Substitutions in a nanobody designed against 2-C-methyl-D-erythritol 2,4-cyclodiphosphate synthase

The starting design was a 115-residue nanobody that sat across two helical stretches and their connecting loop on 2-C-methyl-D-erythritol 2,4-cyclodiphosphate synthase from a Chlamydiota bacterium. All structures and outcomes were computed rather than measured, so every binding effect is a prediction.

Target sequence: MPMEDKQNEYVYITGFGEDSHQFKNDTSGCIIAGHPFLDTPSFDADSDGDVAYHALCQAITSVTHVPILGKVAIELCKEKGVKDSRVFVAEALKTLKNMKIVHCVVSLTAQKPRLQPQEVRMRQNIAKTLQIDIEQVGMVFTTGNSMCFASQGKGVTCRAVVTFLKKL

Starting nanobody sequence: QVQLQESGGGLVQPGGSLRLSCAASGSISSFLYMGWYRQPPGKQREWVATITNFGSINYADSVKGRFAISRDNAKNTVYLQMNDLKPEDTAVYYCNAYDLDTDSWGQGTQVTVSS

Folding the sequences together gives this model.
């Protein structure tokens, strides 16, 4: 039995990304994984500050080596009025060549807002934006036991792990 | 390349309204975002409004509350409704559409706000 046909060989590869944003001193609300949290301060960010989509963009960049966030995203926000982080994810998806997302896990560390009640809505948002099934999206929530600024209510941190199937 | 054609410009008195149209030669769902820019006489082009393929909208501070961007996917057209027009809104207005491979611009339509 051949180990694999070289023309049809596939591998699983893993991308990892993370992002954090501090809260402002306001009550404007924030958006996390595409879900608005109205009783929470807004993020100090040039974009909508969605740490989950930002971490997902970085996870994609970690395997494509095509920068999406940083200078490019700042230009989109400031010069073209593009603040919706779903656009950054869509841009990242267009850089995938010979590979597709098969699963992701999004880990959020926050003292506020309460994230768990919105898990299904956030998973639905992520699945729609990544163009995958909701069953391919996992979420983990933790307060971090006051061990970091996010767990002390100063902001939110997100880490994302994405599994890709890549054709060799 | 998708081609963009602006229309609806003209001469209008202060306080008046105009609606600009930007017709695309193909589906507008292929763009990550579309927007309006303007170039006032003797000045650099400046951003006015943006609508993304997710429907999110942002405006420059100078037009917020007076202008409204919208889209009609069936007609492959993006609109800019301009209300309470002021002399400083006088400019050539350009439509823009972007995806990763292309950055498309129309030829522009003149808006003049004068008494």
């Amino acid at each position: 039995m051949p180990m694999e046909d070289k023309q049809n060989e596939y591998v699983y590869i893993t991308g990892f990304g993370e992002d954090s944003h501090q809260f402002k001193n306001d009550t404007s609300g924030c958006i996390i994984a595409g879900h608005p949290f109205l009783d929470t301060p807004s993020f100090d960010a040039d974009s909508d500050g969605d740490v989950a989509y930002h971490a997902l963009c970085q996870a994609i960049t970690s395997v494509t080596h095509v920068p999406i966030l940083g200078k490019v995203a700042i230009e989109l926000c400031k010069e073209k009025g593009v603040k919706d982080s779903r656009v950054f994810v869509a841009e990242a998806l267009k850089t995938l060549k010979n590979m597709k997302i098969v699963h992701c896990v999004v880990s959020l560390t926050a003292q506020k807002p309460r994230l768990q009640p919105q898990e299904v809505r956030m998973r639905q948002n992520i699945a729609k934006t990544l163009q995958i099934d909701i069953e391919q999206v996992g979420m983990v929530f933790t307060t971090g036991n006051s061990m970091c600024f996010a767990s002390q209510g100063k902001g939110v941190t997100c880490r994302a792990v994405v599994t890709f199937l890549k054709k060799l | 390349q998708v081609q963009l054609q602006e229309s609806g410009g003209g001469l209008v008195q202060p306080g008046g309204s105009l609606r600009l149209s930007c017709a695309a030669s193909g589906s507008i769902s292929s763009f990550l975002y579309m927007g309006w820019y303007r170039q006032p006489p003797g000045k650099q082009r400046e951003w006015v409004a943006t609508i993304t393929n997710f429907g999110s909208i942002n405006y420059a501070d100078s037009v917020k509350g007076r202008f409204a961007i919208s889209r009609d996917n069936a007609k492959n057209t993006v609109y800019l409704q301009m209300n309470d027009l002021k002399p400083e809104d006088t400019a050539v207005y350009y439509c823009n559409a972007y995806d990763l491979d292309t950055d498309s611009w129309g030829q522009g339509t003149q808006v003049t706000v004068s008494s």

Numbering is sequential along each chain and follows no antibody scheme. In CDR1, Leu32 lay against target Val87 and Glu91, while Tyr33 met target Leu76, Lys80 and Val82 and hydrogen bonded to the lysine. Framework Trp47, with Thr50 and Asn58 of CDR2, hydrogen bonded to the target backbone at Lys80 and Gly81. Elsewhere in CDR2, Thr52 touched target Val87, Phe54 covered target Arg86 and Val87, and Ser56 hydrogen bonded to target Asp84. Leu100 of CDR3 rested on target Glu91 and Lys94.

When tyrosine 98 to tryptophan was applied in CDR3, predicted binding weakened greatly. Tyr98 had only grazed target Glu91, and the candidate could not be placed reliably on the target. The larger ring may have been hard to accommodate, but no contacts were available to confirm this. The starting design remained the running best.

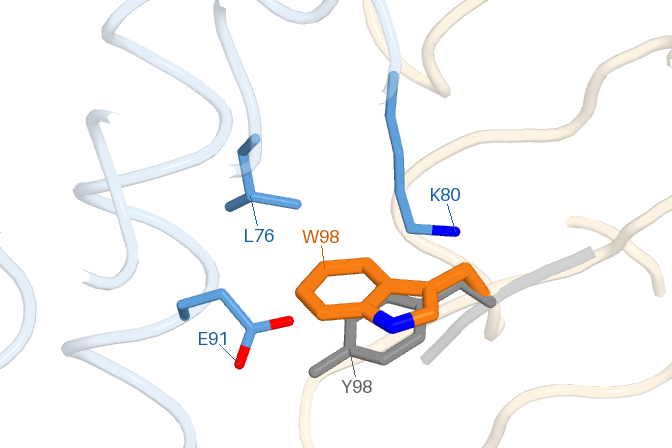
Tyrosine 98 to tryptophan, with the old side chain in gray, the new one in orange, and target Leu76, Lys80 and Glu91 in blue. In every panel, a dashed line is a polar contact in that particular model; some don't hold up in repeat predictions, and the text doesn't count them.

With aspartate 103 to asparagine in CDR3, computed binding came out weaker than for the running best, and the substitution was dropped. Both side chains made only marginal contact with target Lys80. Because the amide keeps the shape but removes the negative charge, a lost attraction to that lysine was a plausible cause.

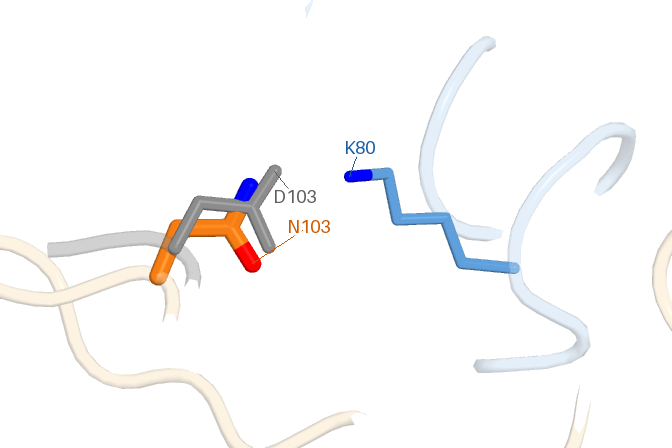
Aspartate 103 to asparagine beside target Lys80.

Tyrosine 33 to proline in CDR1 was predicted to favor complex formation. Proline gave up the tyrosine's packing and its hydrogen bond to target Lys80, and merely brushed target Val82 and Val87. However, binder Tyr98 now settled against target Leu76 and Lys80, and binder Tyr37 hydrogen bonded to the backbone of target Glu79. Removing one ring may have let another use the same surface. This candidate became the running best.

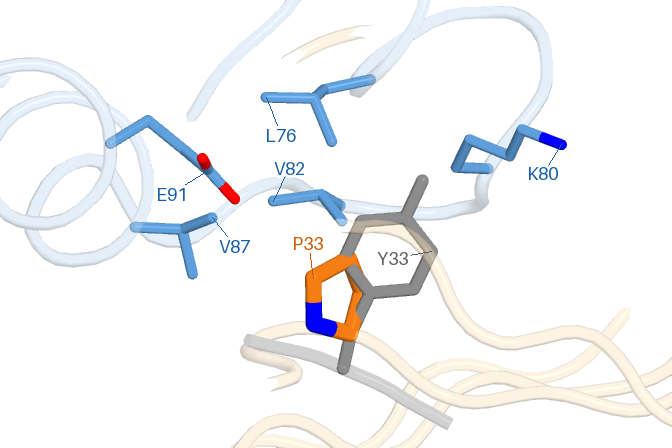
Tyrosine 33 to proline with target Leu76, Lys80, Val82 and Val87.

The variant combining leucine 32 to isoleucine in CDR1 and leucine 100 to phenylalanine in CDR3 was a weaker predicted binder than the running best. Leu32 had lightly touched target Lys94, whereas Ile32 found no lasting partner. Phe100 kept a backbone hydrogen bond to target Glu91 and contact with target Thr95, but traded packing against target Glu91 and Lys94 for Ile68. Withdrawal from Lys94 may have mattered, although the substitutions were not separated. Neither was kept.

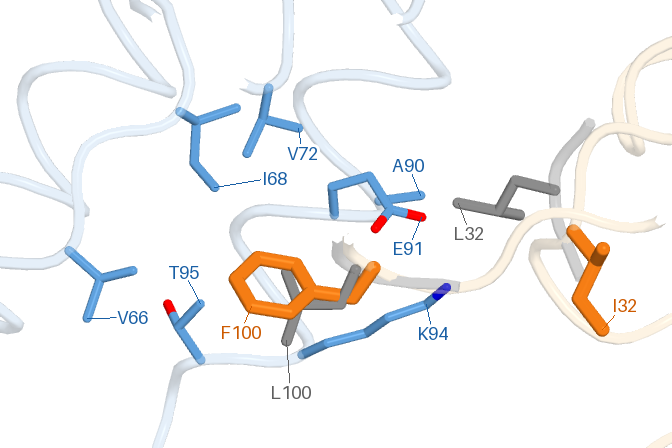
Leucine 32 to isoleucine and leucine 100 to phenylalanine with target Ile68, Glu91, Lys94 and Thr95.

For proline 33 to leucine with leucine 100 to isoleucine, the modeled interface was better than that of the running best. Leu33 placed a nonpolar side chain against target Lys80, Val82 and Val87, while Ile100 retained only target Lys94. Binder Asn96 and Tyr98 gained hydrogen bonds to target Lys80 and Glu91, respectively, and binder Asp99 exchanged a close approach to the like-charged target Glu91 for contact with Lys94. Better packing and charge pairing may have outweighed the loss of the binder's Tyr37 hydrogen bond and its Thr50 contact with target Gly81. Both substitutions were carried forward.

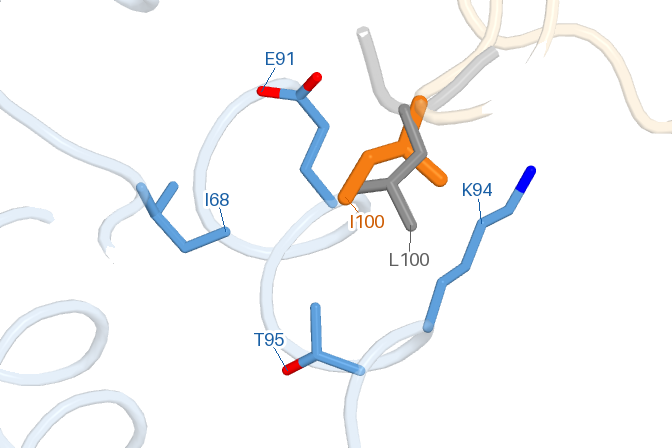
Leucine 100 to isoleucine with target Ile68, Glu91, Lys94 and Thr95.

Modeling suggested that, upon changing leucine 33 to phenylalanine and aspartate 99 to threonine, the binder roughly retained its affinity. Phe33 added target Leu76 to the leucine's contacts, but Thr99 in CDR3 forfeited a salt bridge to target Lys94. Hydrogen bonds from binder Ser30 and Tyr98 also disappeared. Added packing may have offset these polar losses, and the running best was unchanged.

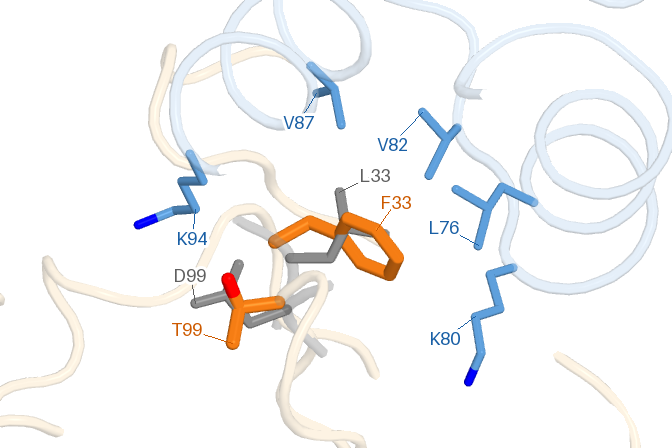
Leucine 33 to phenylalanine and aspartate 99 to threonine with target Leu76, Lys80, Val82 and Lys94.

When phenylalanine 54 to isoleucine and tyrosine 98 to lysine were applied together, binding was expected to weaken sharply. Phe54 had covered target Arg86, Val87 and Ala90, and Tyr98 had engaged target Leu76, Lys80 and Glu91. No dependable arrangement of the complex emerged, and the pair was discarded. Losing either ring, or bringing a positive charge near target Lys80, could have contributed.

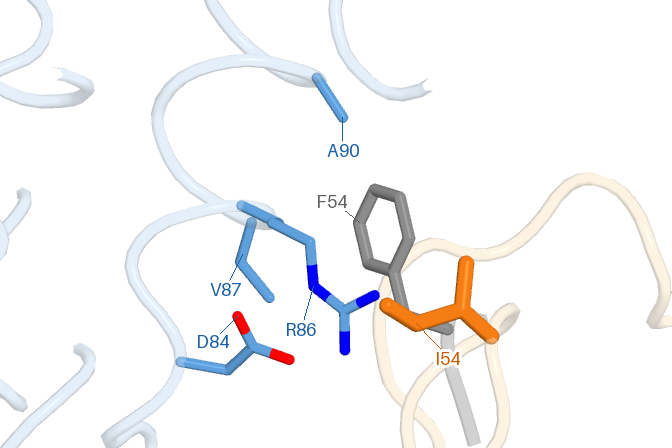
Phenylalanine 54 to isoleucine, overlaid on the earlier design's pose, with target Asp84, Arg86, Val87 and Ala90.

With leucine 33 to phenylalanine and asparagine 53 to isoleucine, predicted binding came out stronger, and this candidate became the running best. Phe33 lay against target Leu76, Lys80 and Val82, whose aliphatic carbons suit a nonpolar ring. Binder Thr50 regained target Gly81, while binder Tyr98 lost its hydrogen bond to target Glu91. Position 53 in CDR2 had no persistent target contact before or after, leaving its role unexplained. Unlike the earlier Phe33 candidate, this one kept binder Asp99, which may account for part of the difference.

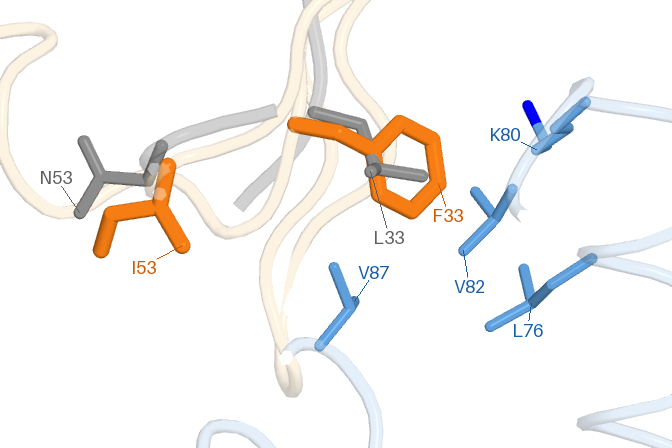
Leucine 33 to phenylalanine and asparagine 53 to isoleucine with target Leu76, Lys80, Val82 and Val87.

Threonine 50 to valine in CDR2, with asparagine 96 to aspartate in CDR3, left predicted complex formation essentially unaffected. Val50 still touched target Gly81 but lacked the hydroxyl that had bonded to the backbone of target Lys80. Asp96 formed a salt bridge with that lysine, and binder Tyr37 bonded to its backbone. The gains and losses may have canceled, and neither substitution was retained.

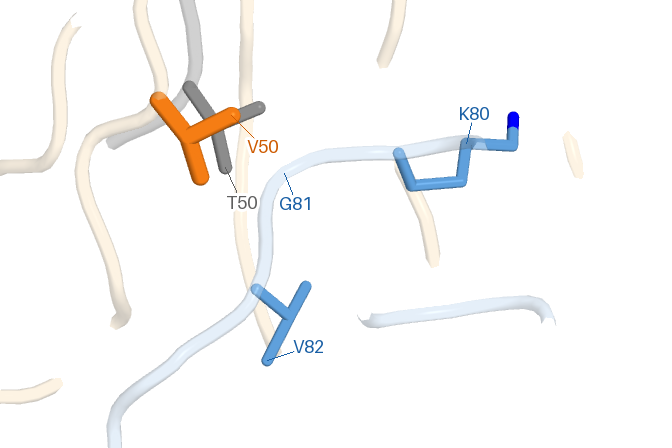
Threonine 50 to valine with target Lys80, Gly81 and Val82.

The aspartate 103 to glutamate variant, set against the running best, was modeled as a roughly equivalent binder and was not adopted. Asp103 by now formed a salt bridge with target Lys80, and glutamate preserved it. Together with the asparagine result, this suggested that charge mattered more here than length.

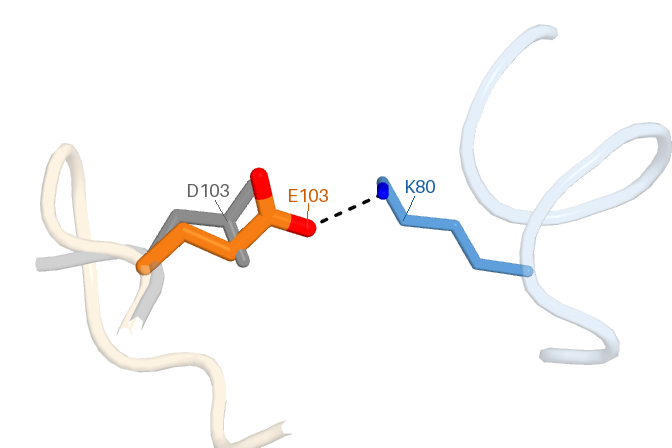
Aspartate 103 to glutamate beside target Lys80.

For serine 56 to threonine in CDR2, the predicted interface was about as good as that of the running best. Both residues touched target Asp84 and hydrogen bonded to it, so the extra methyl group appeared to be tolerated. Binder Trp47 gained a hydrogen bond to the backbone of target Lys80 without evident benefit, and serine stayed.

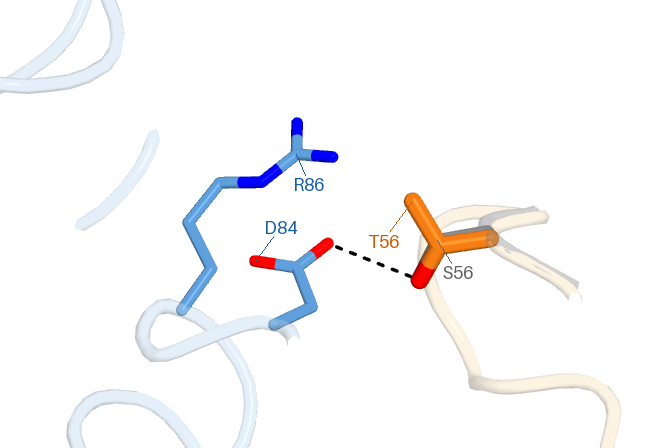
Serine 56 to threonine with target Asp84 and Arg86.

Modeling suggested that, upon changing tyrosine 98 to serine, the binder lost affinity. The ring had rested on target Leu76 and Lys80, whereas serine scarcely reached the lysine. The binder also lost its Asp103 salt bridge and the Ser30 backbone hydrogen bond to target Lys94, despite new contacts at Phe33 and Ile100. Tyr98, which was retained, may have both supplied packing and steadied other interactions.

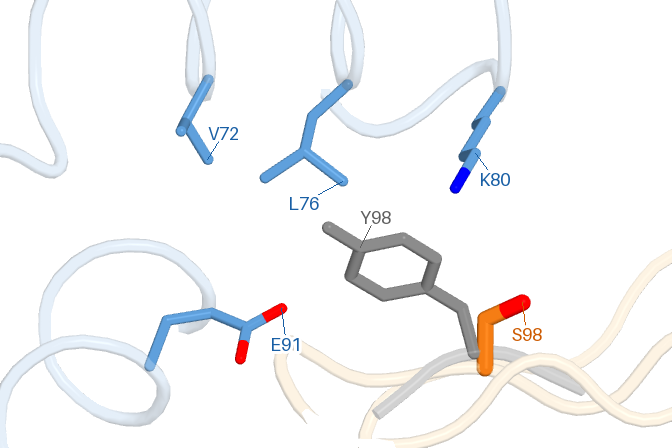
Tyrosine 98 to serine with target Val72, Leu76, Lys80 and Glu91.

When phenylalanine 33 to tyrosine and tyrosine 98 to histidine were applied, computed binding weakened greatly, and both were dropped. Tyr33 touched the same target residues as phenylalanine. His98, smaller and more polar than tyrosine, left target Leu76 and Lys80 and only skimmed Glu91, while binder Asp99 lost its packing against target Lys94. The contacts pointed toward position 98, although a cost from the new hydroxyl at 33 could not be excluded.

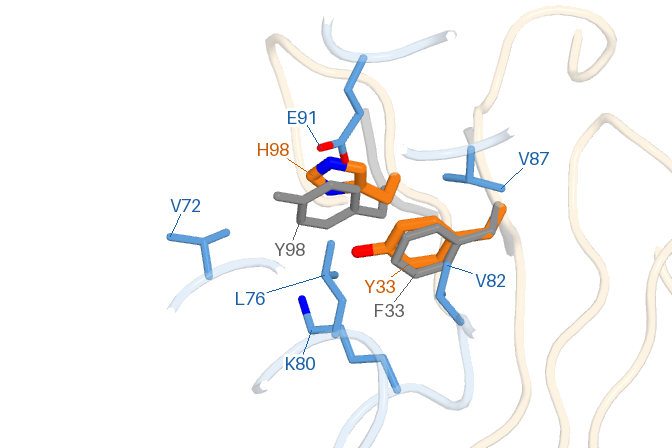
Phenylalanine 33 to tyrosine and tyrosine 98 to histidine with target Leu76, Lys80, Val82 and Glu91.

With serine 56 to glycine and asparagine 58 to serine in CDR2, modeled binding came out far weaker than for the running best. Gly56 lost the hydrogen bond to target Asp84, although binder Thr52 acquired one. Ser58 still bonded to the backbone of target Gly81 but no longer reached Lys83, and binder Leu32 and Asp99 lost packing against target Lys94. Shorter side chains and a flexible glycine may have loosened the fit. The pair was set aside.

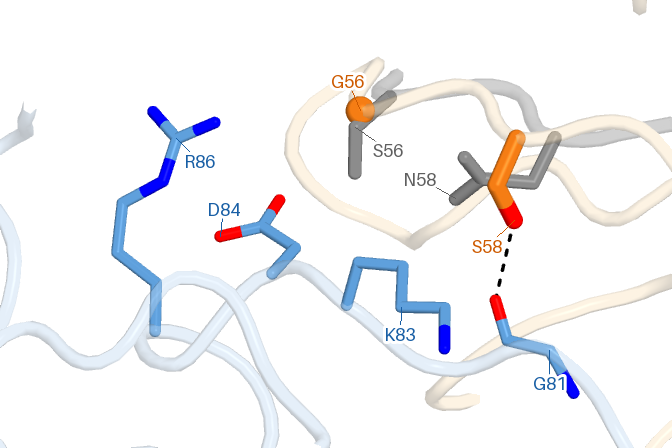
Serine 56 to glycine and asparagine 58 to serine with target Gly81, Lys83, Asp84 and Arg86.

Phenylalanine 33 to tyrosine with threonine 50 to asparagine was predicted to strongly disfavor complex formation. Tyr33 hydrogen bonded to target Lys80 instead of packing against it, and Asn50 kept the bond to that residue's backbone but left target Gly81. Binder Tyr98 lost target Leu76, and binder Asp103 lost its salt bridge. The tyrosine hydroxyl may have competed for the lysine, but its effect was not isolated. Neither substitution was kept.

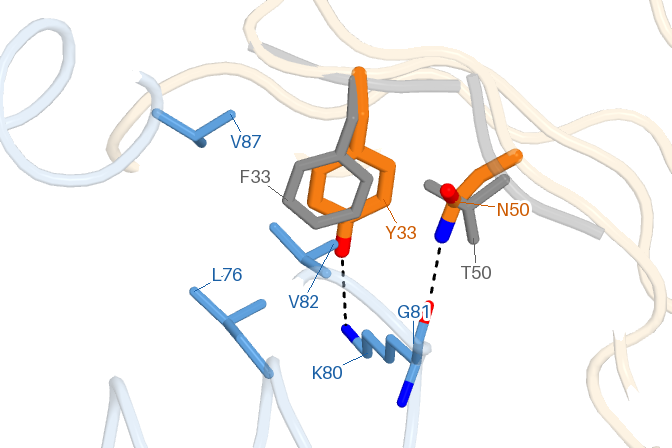
Phenylalanine 33 to tyrosine and threonine 50 to asparagine with target Leu76, Lys80, Gly81 and Val82.

The variant carrying threonine 50 to tryptophan and tyrosine 98 to leucine was a much weaker predicted binder than the running best and was not pursued. Its position on the target was too uncertain to assign contacts. Tryptophan may have crowded target Lys80 and Gly81, where threonine had fitted, and leucine may have poorly replaced the ring against target Leu76 and Lys80.

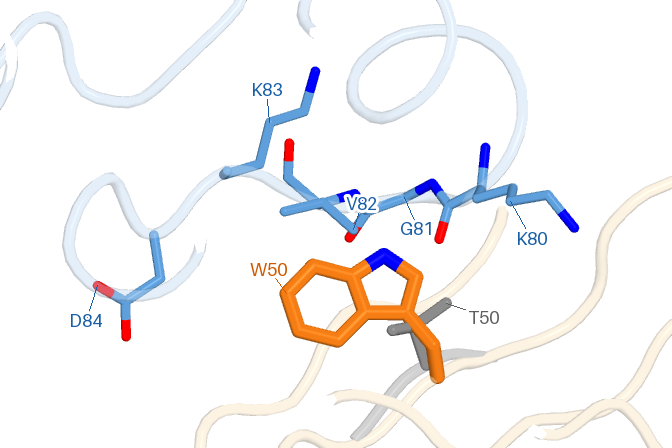
Threonine 50 to tryptophan, overlaid on the earlier design's pose, with target Lys80 through Asp84.

For phenylalanine 54 to glycine in CDR2, the computed interface was far worse than that of the running best, which was retained. Packing against target Arg86, Val87 and Ala90 gave way to faint contact with Asp84 and Arg86, and the hydrogen bond to target Asp84 passed from binder Ser56 to Thr52. This single substitution suggested that the ring anchored CDR2 on the helix, although added flexibility may also have contributed.

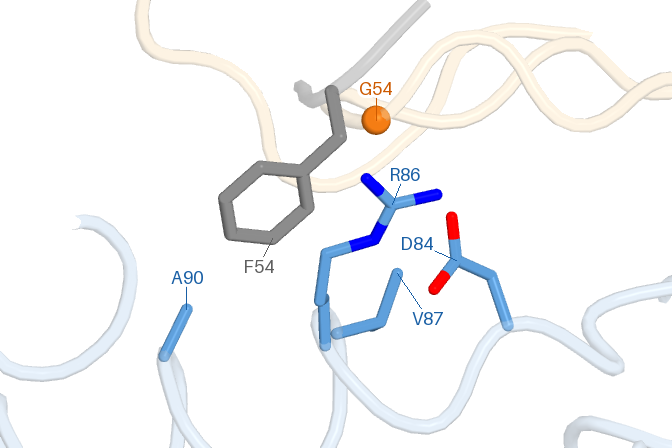
Phenylalanine 54 to glycine with target Asp84, Arg86, Val87 and Ala90.

The best design overall differed from the start by tyrosine 33 to phenylalanine, asparagine 53 to isoleucine and leucine 100 to isoleucine. It was predicted to bind far better than the starting design, with a confidently modeled interface.

Final nanobody sequence: QVQLQESGGGLVQPGGSLRLSCAASGSISSFLFMGWYRQPPGKQREWVATITIFGSINYADSVKGRFAISRDNAKNTVYLQMNDLKPEDTAVYYCNAYDIDTDSWGQGTQVTVSS

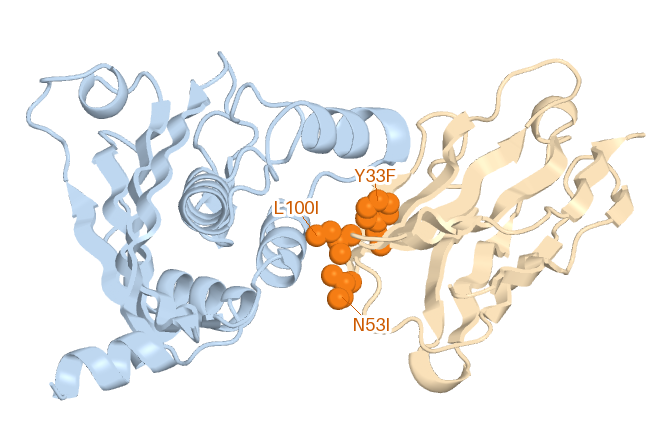
The final complex, with the target in pale blue, the binder in pale orange and side chains that differ from the start as orange spheres.

The predictions favored a binder with Phe33 and Tyr98 against target Leu76 and Lys80, and Phe54 across target Arg86, Val87 and Ala90. Around these rings, they favored acidic side chains at binder positions 99 and 103, paired with target Lys94 and Lys80, and aliphatic ones at 32 and 100 beside Lys94. Binder Thr50, Asn58 and a small hydroxyl residue at 56 suited the target stretch from Lys80 to Asp84. The predictions argued against replacing binder Tyr98, removing the ring at 54 or neutralizing 103, and generally against tyrosine at 33. Evidence against asparagine or tryptophan at 50, phenylalanine at 100, and shortening 56 and 58 came only from paired substitutions and was less certain.